# Shaping a minibinder for a WbuC cupin

The target is a bacterial cupin fold metalloprotein of the WbuC family, possibly a single domain of it. Its binding site spans a helix, a short strand and nearby loops.

Target sequence: MPQNPVQIHSDLLDQVVKEARASERRRMNFNFHQLEDPANRMLNAIEPESYIRPHRHLEPPRDEAFFVLRGKGVVVLFKDDGSVEHVCRLDLETEHFGTDIPAGWYHTIVSLQSGSVFYEVKAGPYEPAKAKEFASWAPGDNTPEAAVYLDQLKKIISEFD

Starting binder, 64 residues: MIKKVKLEDKDYEAELEPYSDEEGKGYFIRVYEKGKKKPAYEQIMMANEDLVVDFANFVVKLLK

Predicted starting complex, target first:
Amino acid sequence: MPQNPVQIHSDLLDQVVKEARASERRRMNFNFHQLEDPANRMLNAIEPESYIRPHRHLEPPRDEAFFVLRGKGVVVLFKDDGSVEHVCRLDLETEHFGTDIPAGWYHTIVSLQSGSVFYEVKAGPYEPAKAKEFASWAPGDNTPEAAVYLDQLKKIISEFD
Amino acid sequence: MIKKVKLEDKDYEAELEPYSDEEGKGYFIRVYEKGKKKPAYEQIMMANEDLVVDFANFVVKLLK
């Protein structure tokens, strides 16, 4: 027998948001996939203060898609030198439902509202040692500089057109 | 190293394996239905044990 489907409804989103708010890094994922699966499908609950270091996926190259299910945020794409090239808004109120990101871009996702939840899909299988190539021009996750950089990035996002 | 934990549902149990990488520390969690070899759910969670166990109990309810 194949596995039962998992319904994406408000109780699931509420739980993942609860876990994100309780975590030190202020974000939490929920995986629909096993790590060996050919498609990684997951929810990401991301609080506005959660810093995700800009990164890319090259080994192997992996296309990604993000869809907003609750709240709002932005996927930011960077040039290799760290300058912002694209600001891809995700916001149900403005009907910006999703973004499809070809492999090769340095990118991050920034939450602009407490309780935001995004659906993410990308090729698997998940390989921890090769999952992300972090951008050298961006501060590390557990540094004092990370919060400052996130604030600066939000200002850039707000002024970007 | 790997810690077996009992869940609220007696038909399920979880294994928590300490996990760390450049993004932080947490657990590799596997949730099993008793009698099954393959986990019903697995995830790397950057969270403390209490949060991970709470999450595992929710996952079991979701899967049933």
């Amino acid at each position: 027998m194949p596995q039962n489907p998992v319904q994406i409804h408000s109780d699931l989103l509420d739980q993942v948001v609860k876990e994100a708010r309780a975590s030190e890094r202020r974000r939490m994922n929920f995986n629909f996939h096993q790590l060996e699966d050919p498609a990684n499908r997951m929810l990401n609950a991301i609080e506005p203060e959660s810093y995700i270091r800009p990164h890319r996926h090259l080994e192997p190259p992996r296309d990604e898609a993000f869809f907003v299910l609750r709240g709002k945020g932005v996927v930011v794409l960077f040039k290799d030198d760290g300058s912002v090239e694209h600001v891809c808004r995700l916001d149900l109120e403005t009907e910006h439902f999703g973004t499809d990101i070809p492999a090769g871009w340095y990118h991050t996702i920034v939450s602009l509202q407490s309780g935001s939840v995004f659906y993410e899909v990308k090729a698997g299988p998940y390989e921890p040692a090769k999952a992300k190539e972090f951008a050298s021009w961006a501060p590390g996750d557990n540094t004092p500089e990370a919060a400052v950089y996130l604030d600066q990035l939000k200002k850039i996002i707000s002024e970007f057109d | 190293m790997i810690k077996k934990v009992k869940l609220e549902d007696k038909d399920y149990e979880a294994e928590l394996e300490p996990y760390s990488d450049e993004e932080g520390k947490g657990y590799f969690i596997r949730v099993y239905e008793k009698g099954k070899k393959k986990p019903a759910y697995e995830q790397i969670m950057m969270a403390n044990e209490d949060l991970v166990v709470d999450f595992a109990n929710f996952v079991v309810k979701l899967l049933k």

The binder's helix lies against target L12, Q15 and E19, its fourth strand meets target M28 through N31, and an acidic loop reaches target K132 and F134. All structures and changes in binding here come from computation, not measurement.

Each variant is built on and compared with the reference, the best design so far. Swaps always belong to the binder, and target residues are marked as such.

## The helix and the fourth strand

What does Y41→T + D54→Q + F55→N do to the starting design?

Prediction: It ranks higher and becomes the reference. On the helix, N55 adds a hydrogen bond to target E19, which phenylalanine could only rest against. Q54 gives up bonds to target Q15 and K18 but removes a negative charge near target E19. On the strand, T41 leaves target F30, which binder V59 now meets. Better accommodation of the target's acid may help, though no swap is isolated.

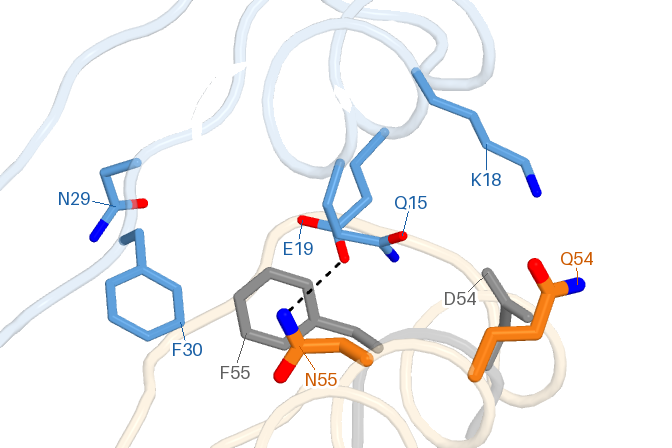
F55→N + D54→Q near target Q15, K18 and E19, with old side chains gray, new ones orange and target residues blue. Here and below, any dashes link polar atoms that lie close in one sampled model; the text counts only contacts that most of the models share.

How does F58→H fare on the helix?

Prediction: It ranks lower. Phenylalanine touches target L12 and Q15, while histidine keeps only the latter. A more polar ring probably covers the leucine poorly.

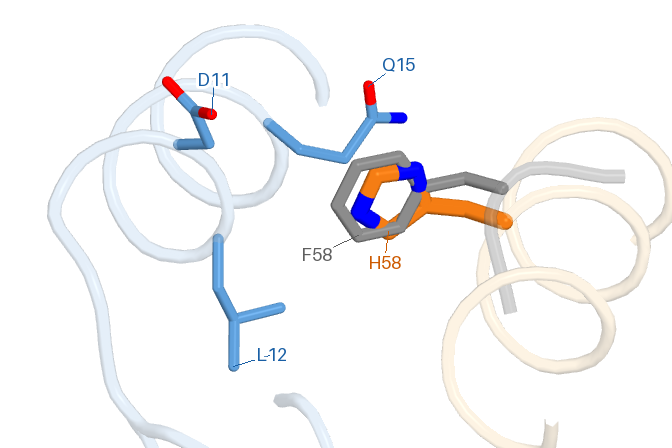
F58→H beside target D11, L12 and Q15.

What follows from Q43→F on the fourth strand?

Prediction: Binding is expected to weaken greatly. Q43 hydrogen bonds to the backbone of target N31, which a phenyl ring cannot do. The variant has no reliable placement, so that explanation is an inference.

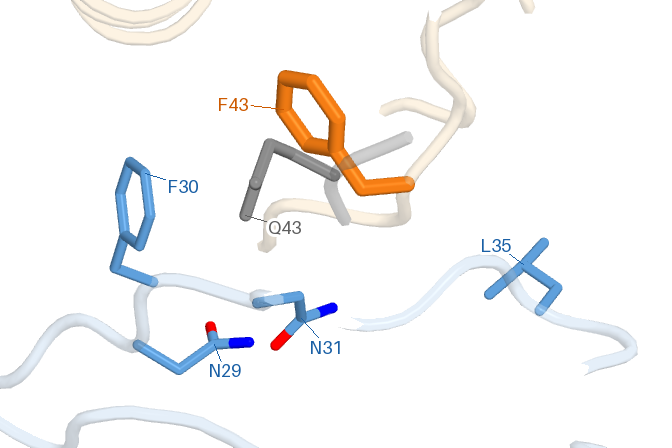
Q43→F with target N29, F30 and N31.

Where does E8→D + M46→Y + N55→F rank?

Prediction: Far lower, with no trustworthy bound structure. In the reference, loop residue E8 has no steady partner, M46 rests on target R25, and N55 bonds to target E19. Losing that bond may contribute, but the swaps cannot be separated here.

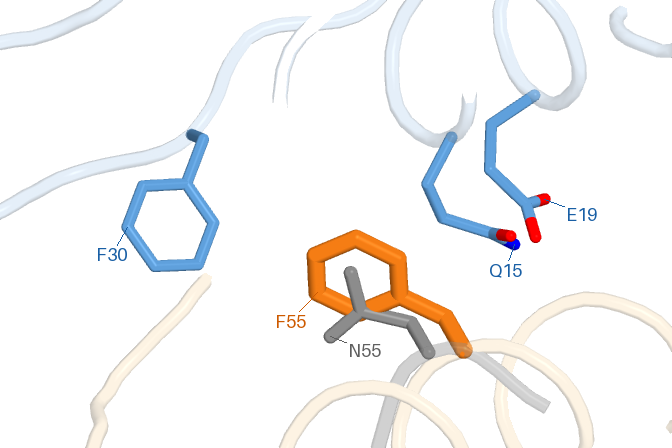
N55→F near target Q15, E19 and F30.

How does Q43→M compare?

Prediction: It is inferior by the score. Methionine lies against target F30 and N31 but lacks glutamine's hydrogen bond to the backbone. Extra nonpolar contact apparently does not repay the loss.

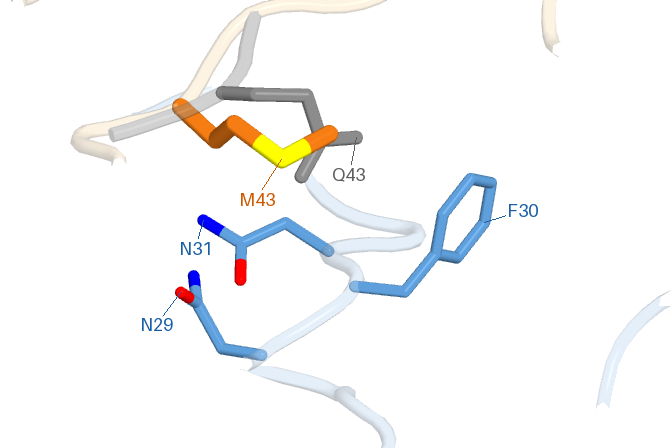
Q43→M beside target N29, F30 and N31.

## The acidic loop and the strands

What is the effect of E23→F + A40→P + E42→D?

Prediction: The variant ranks far lower, and its docking is uncertain. Phenylalanine cannot keep E23's salt bridges to target R27 and K132. On the strand, proline removes a backbone NH where A40 bonds to target Q34, and aspartate shortens a residue that bonds to target L35. Any of these could matter.

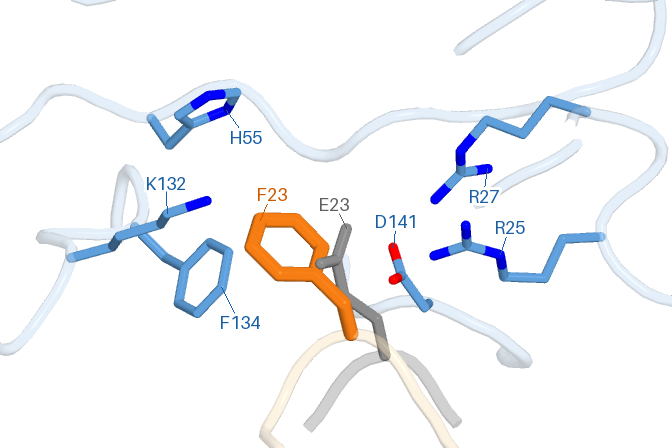
E23→F among target R27, K132, F134 and D141.

And E23→H alone?

Prediction: Modelled binding weakens. Histidine stays against target F134 and bonds to target D141, but the salt bridges to target R27 and K132 disappear. This suggests that negative charge suits the loop despite the nearby aspartate.

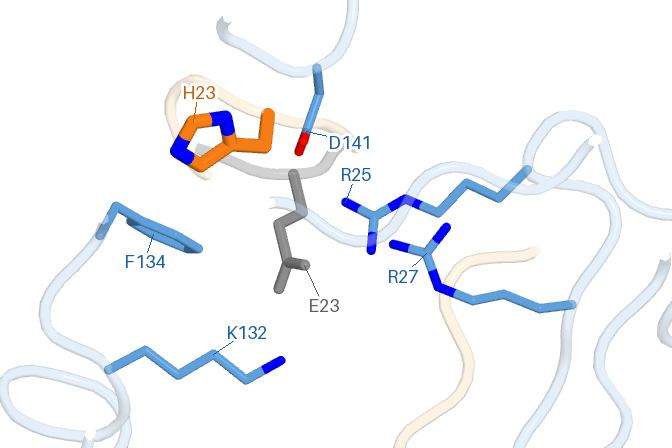
E23→H among target R27, K132, F134 and D141.

How does F28→Q + Q43→M + N55→F fare?

Prediction: It is far inferior by the score and cannot be placed with confidence. The swaps remove a third-strand ring that touches target L35, along with amides that bond to target N31 and E19. Both packing and polar pairing may suffer.

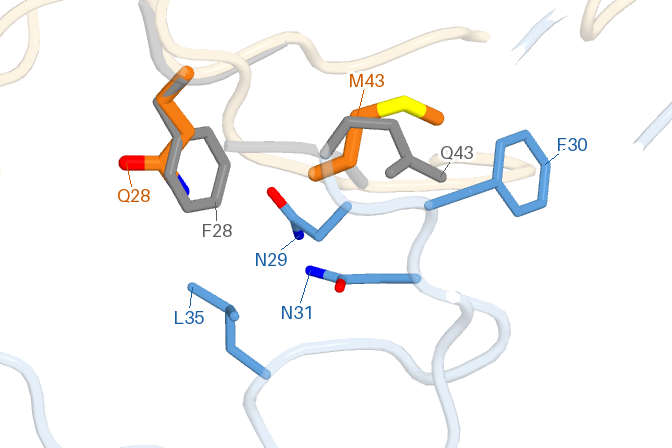
Q43→M + F28→Q, overlaid on the reference pose, near target N31 and L35.

What does Q43→E do?

Prediction: It ranks lower. Glutamate only grazes target N31 and L35, and the bond to the backbone of target N31 is gone. Though similar in shape to glutamine, it lacks the amide's hydrogen bond donor, a likely reason.

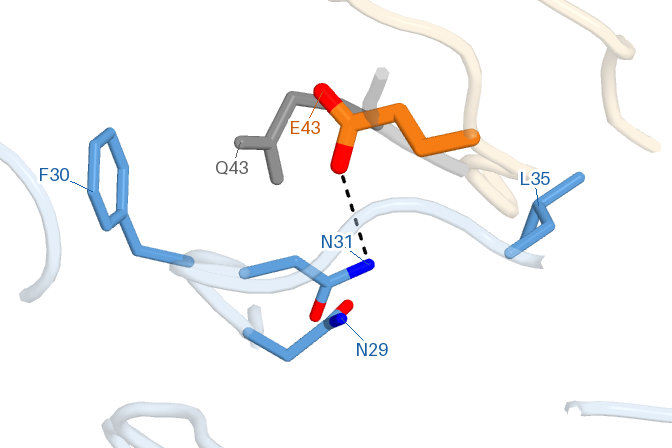
Q43→E with target F30, N31 and L35.

Where does F28→D + E42→A + L51→Y land?

Prediction: Far below the reference, with no dependable pose. F28 and E42 both meet target L35 in the reference, while helix residue L51 sits against target E19 and A22. Lost contact or crowding by tyrosine could be responsible.

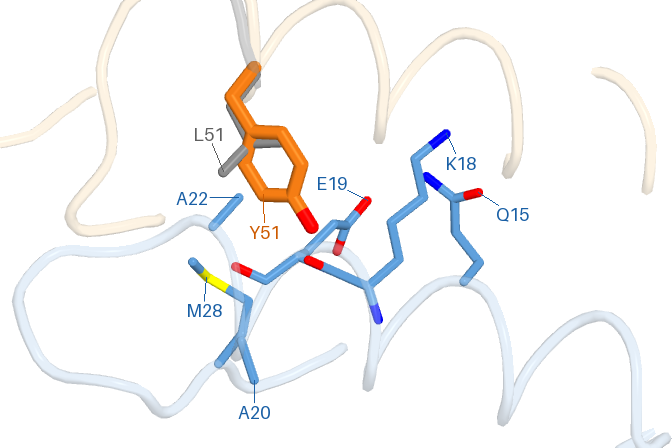
L51→Y, overlaid on the reference pose, near target E19 and A22.

## The helix and the loops

What happens with V59→F on the helix?

Prediction: Binding is predicted to strengthen, and this variant becomes the reference. Both side chains touch target F30, but the aromatic ring plausibly covers it more fully. Binder E42 also gains a backbone bond with target L35 and binder Q43 a bond to target N31, although the salt bridge to target R27 is lost.

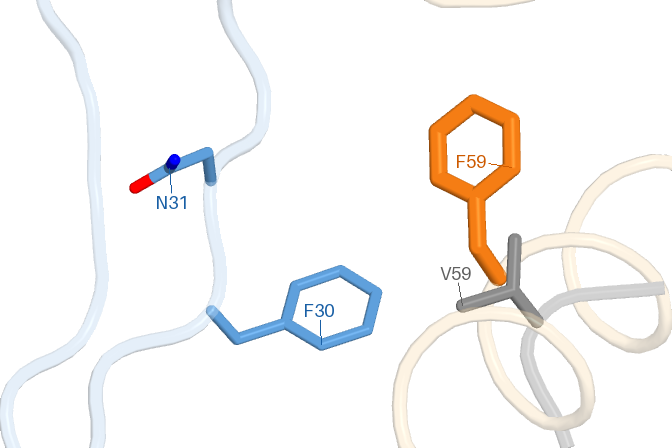
V59→F beside target F30 and N31.

How does E23→D compare?

Prediction: It ranks about level, so E23 stays. The shorter acid loses contact with target F134 yet keeps the salt bridge to target K132, suggesting that charge matters more than reach.

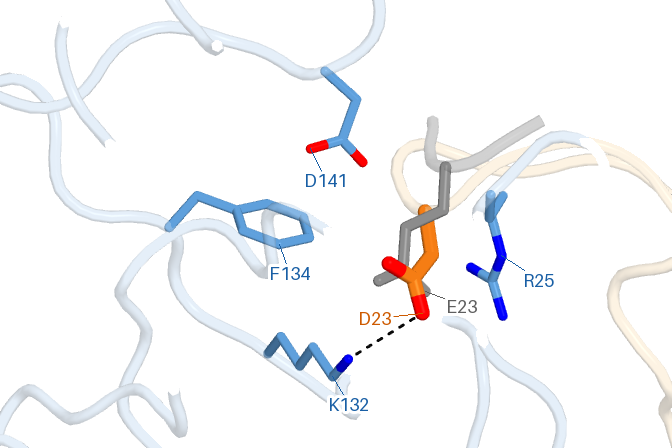
E23→D near target K132, F134 and D141.

What comes of A47→F in the loop before the helix?

Prediction: It ranks far lower. Alanine touches target M28, and the ring adds target E19, A22 and S23. However, the binder's strand loses hydrogen bonds to target L35 and N31, perhaps because the added bulk shifts it.

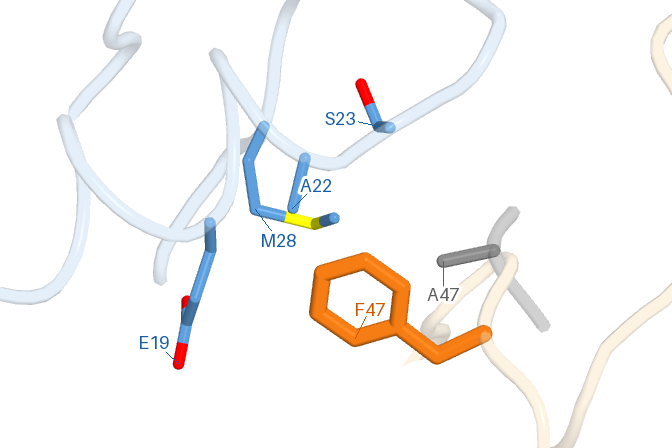
A47→F among target E19, A22, S23 and M28.

What about E23→D + I44→L + N55→F?

Prediction: Computed binding weakens sharply, and the pose is unresolved. In the reference, strand residue I44 nestles against target L35, Y126 and P128, while N55 bonds to target E19 and the backbone of target N29. Since E23→D alone is neutral, suspicion falls on the other swaps.

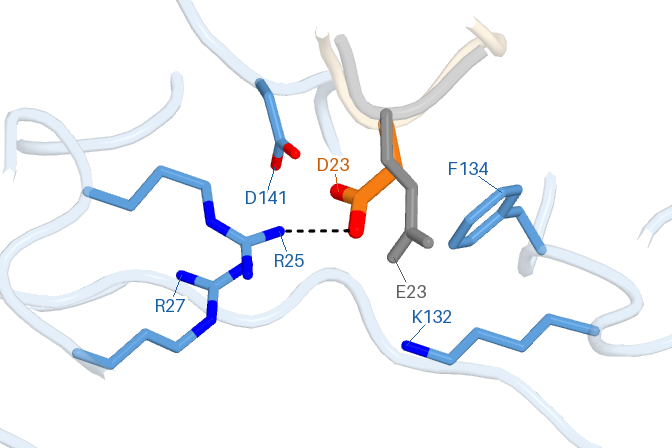
E23→D with target R25, R27 and K132.

## Along the helix face

How does F58→M fare?

Prediction: It is superior by the score and is carried forward. Methionine keeps contact with target L12 and Q15 and exchanges target D11 for target F30, while binder Q54 gains a bond to target Q15. A flexible nonpolar chain may fit this patch better than either ring tried.

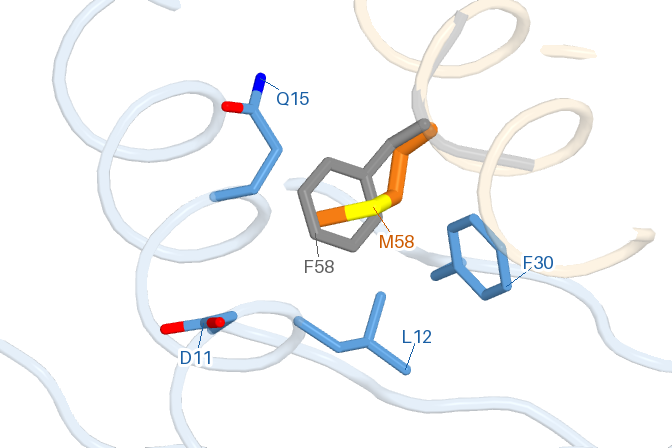
F58→M beside target D11, L12, Q15 and F30.

Where does M45→Y + L51→G + N55→Y rank?

Prediction: Much lower. Y55 keeps a bond to the backbone of target N29 but loses those to target E19, which strand residue Y45 now bonds instead. G51 surrenders leucine's contact with target A22 and S23, and glycine may also loosen the helix. Each swap's share is unknown.

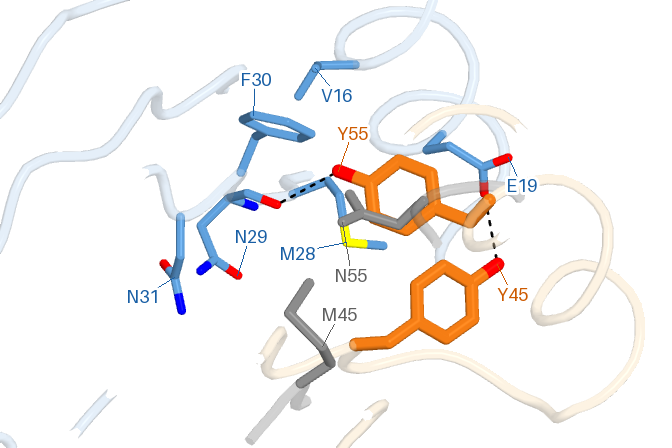
N55→Y + M45→Y near target E19, M28 and N29.

What does N55→F do by itself?

Prediction: It is expected to weaken binding greatly, and no reliable complex emerges. Phenylalanine has no polar group to link target E19 and N29 as asparagine does. The starting design does dock with F55, so the cost probably depends on the surrounding swaps.

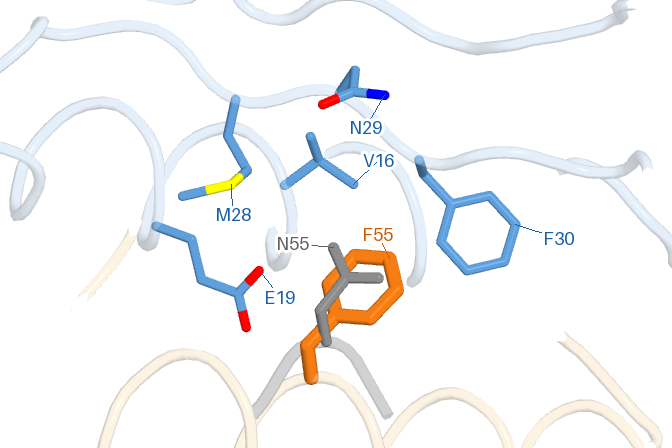
N55→F with target E19, M28 and N29.

How does L62→F compare, near the helix's end?

Prediction: It ranks lower. Leucine sits among nonpolar target V6, L12 and F30, whereas phenylalanine meets target D11, L12 and Q15. The ring seems to move toward a more polar surface that suits it less.

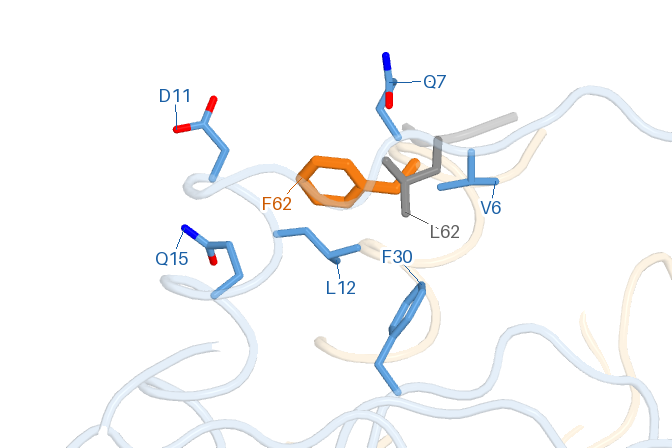
L62→F among target V6, D11, L12, Q15 and F30.

What follows from E23→D + N55→F + M58→F?

Prediction: The variant is far inferior by the score, with uncertain placement. It removes the amide linking target E19 and N29 and undoes the methionine that reaches target F30. N55→F could suffice to explain this, given its effect alone.

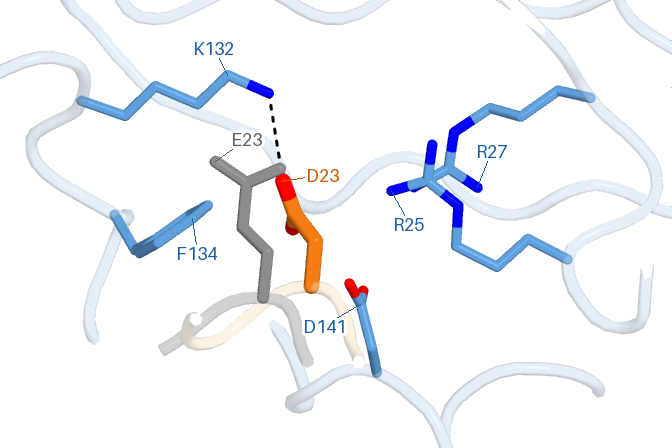
E23→D beside target R25, K132 and F134.

## The whole interface

The best design carries Y41→T + D54→Q + F55→N + F58→M + V59→F. It ranks far higher than the start, and its interface is predicted with confidence.

Final sequence: MIKKVKLEDKDYEAELEPYSDEEGKGYFIRVYEKGKKKPATEQIMMANEDLVVQNANMFVKLLK

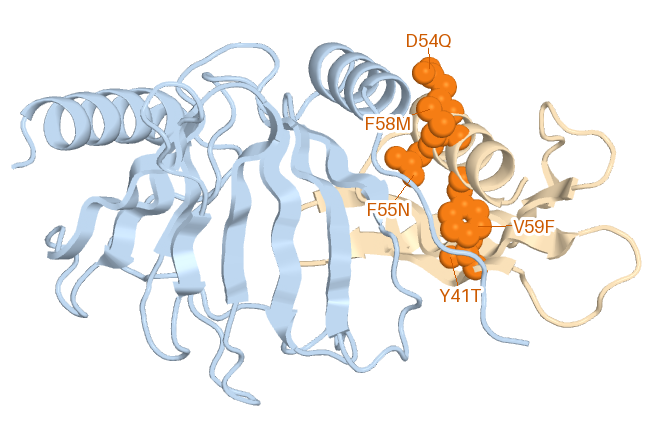
The final complex, with the target pale blue, the binder pale orange and side chains that differ from the start as orange spheres.

The predictions favor a binder helix that surrounds target F30 with nonpolar side chains: flexible methionine at 58, phenylalanine at 59 and leucine at 62. Beside that patch they favor amides, with binder N55 bonding to target E19 and N29, and binder Q43 to target N31. In the loops, they prefer an acid of either length at 23, facing target K132, and a small residue at 47, against target M28.

They disfavor histidine at 23 or 58, phenylalanine at 47, 55 or 62, and nonpolar or acidic replacements at 43. On this target, added packing appears to be a poor trade when it costs the hydrogen bonds along the binder's strand.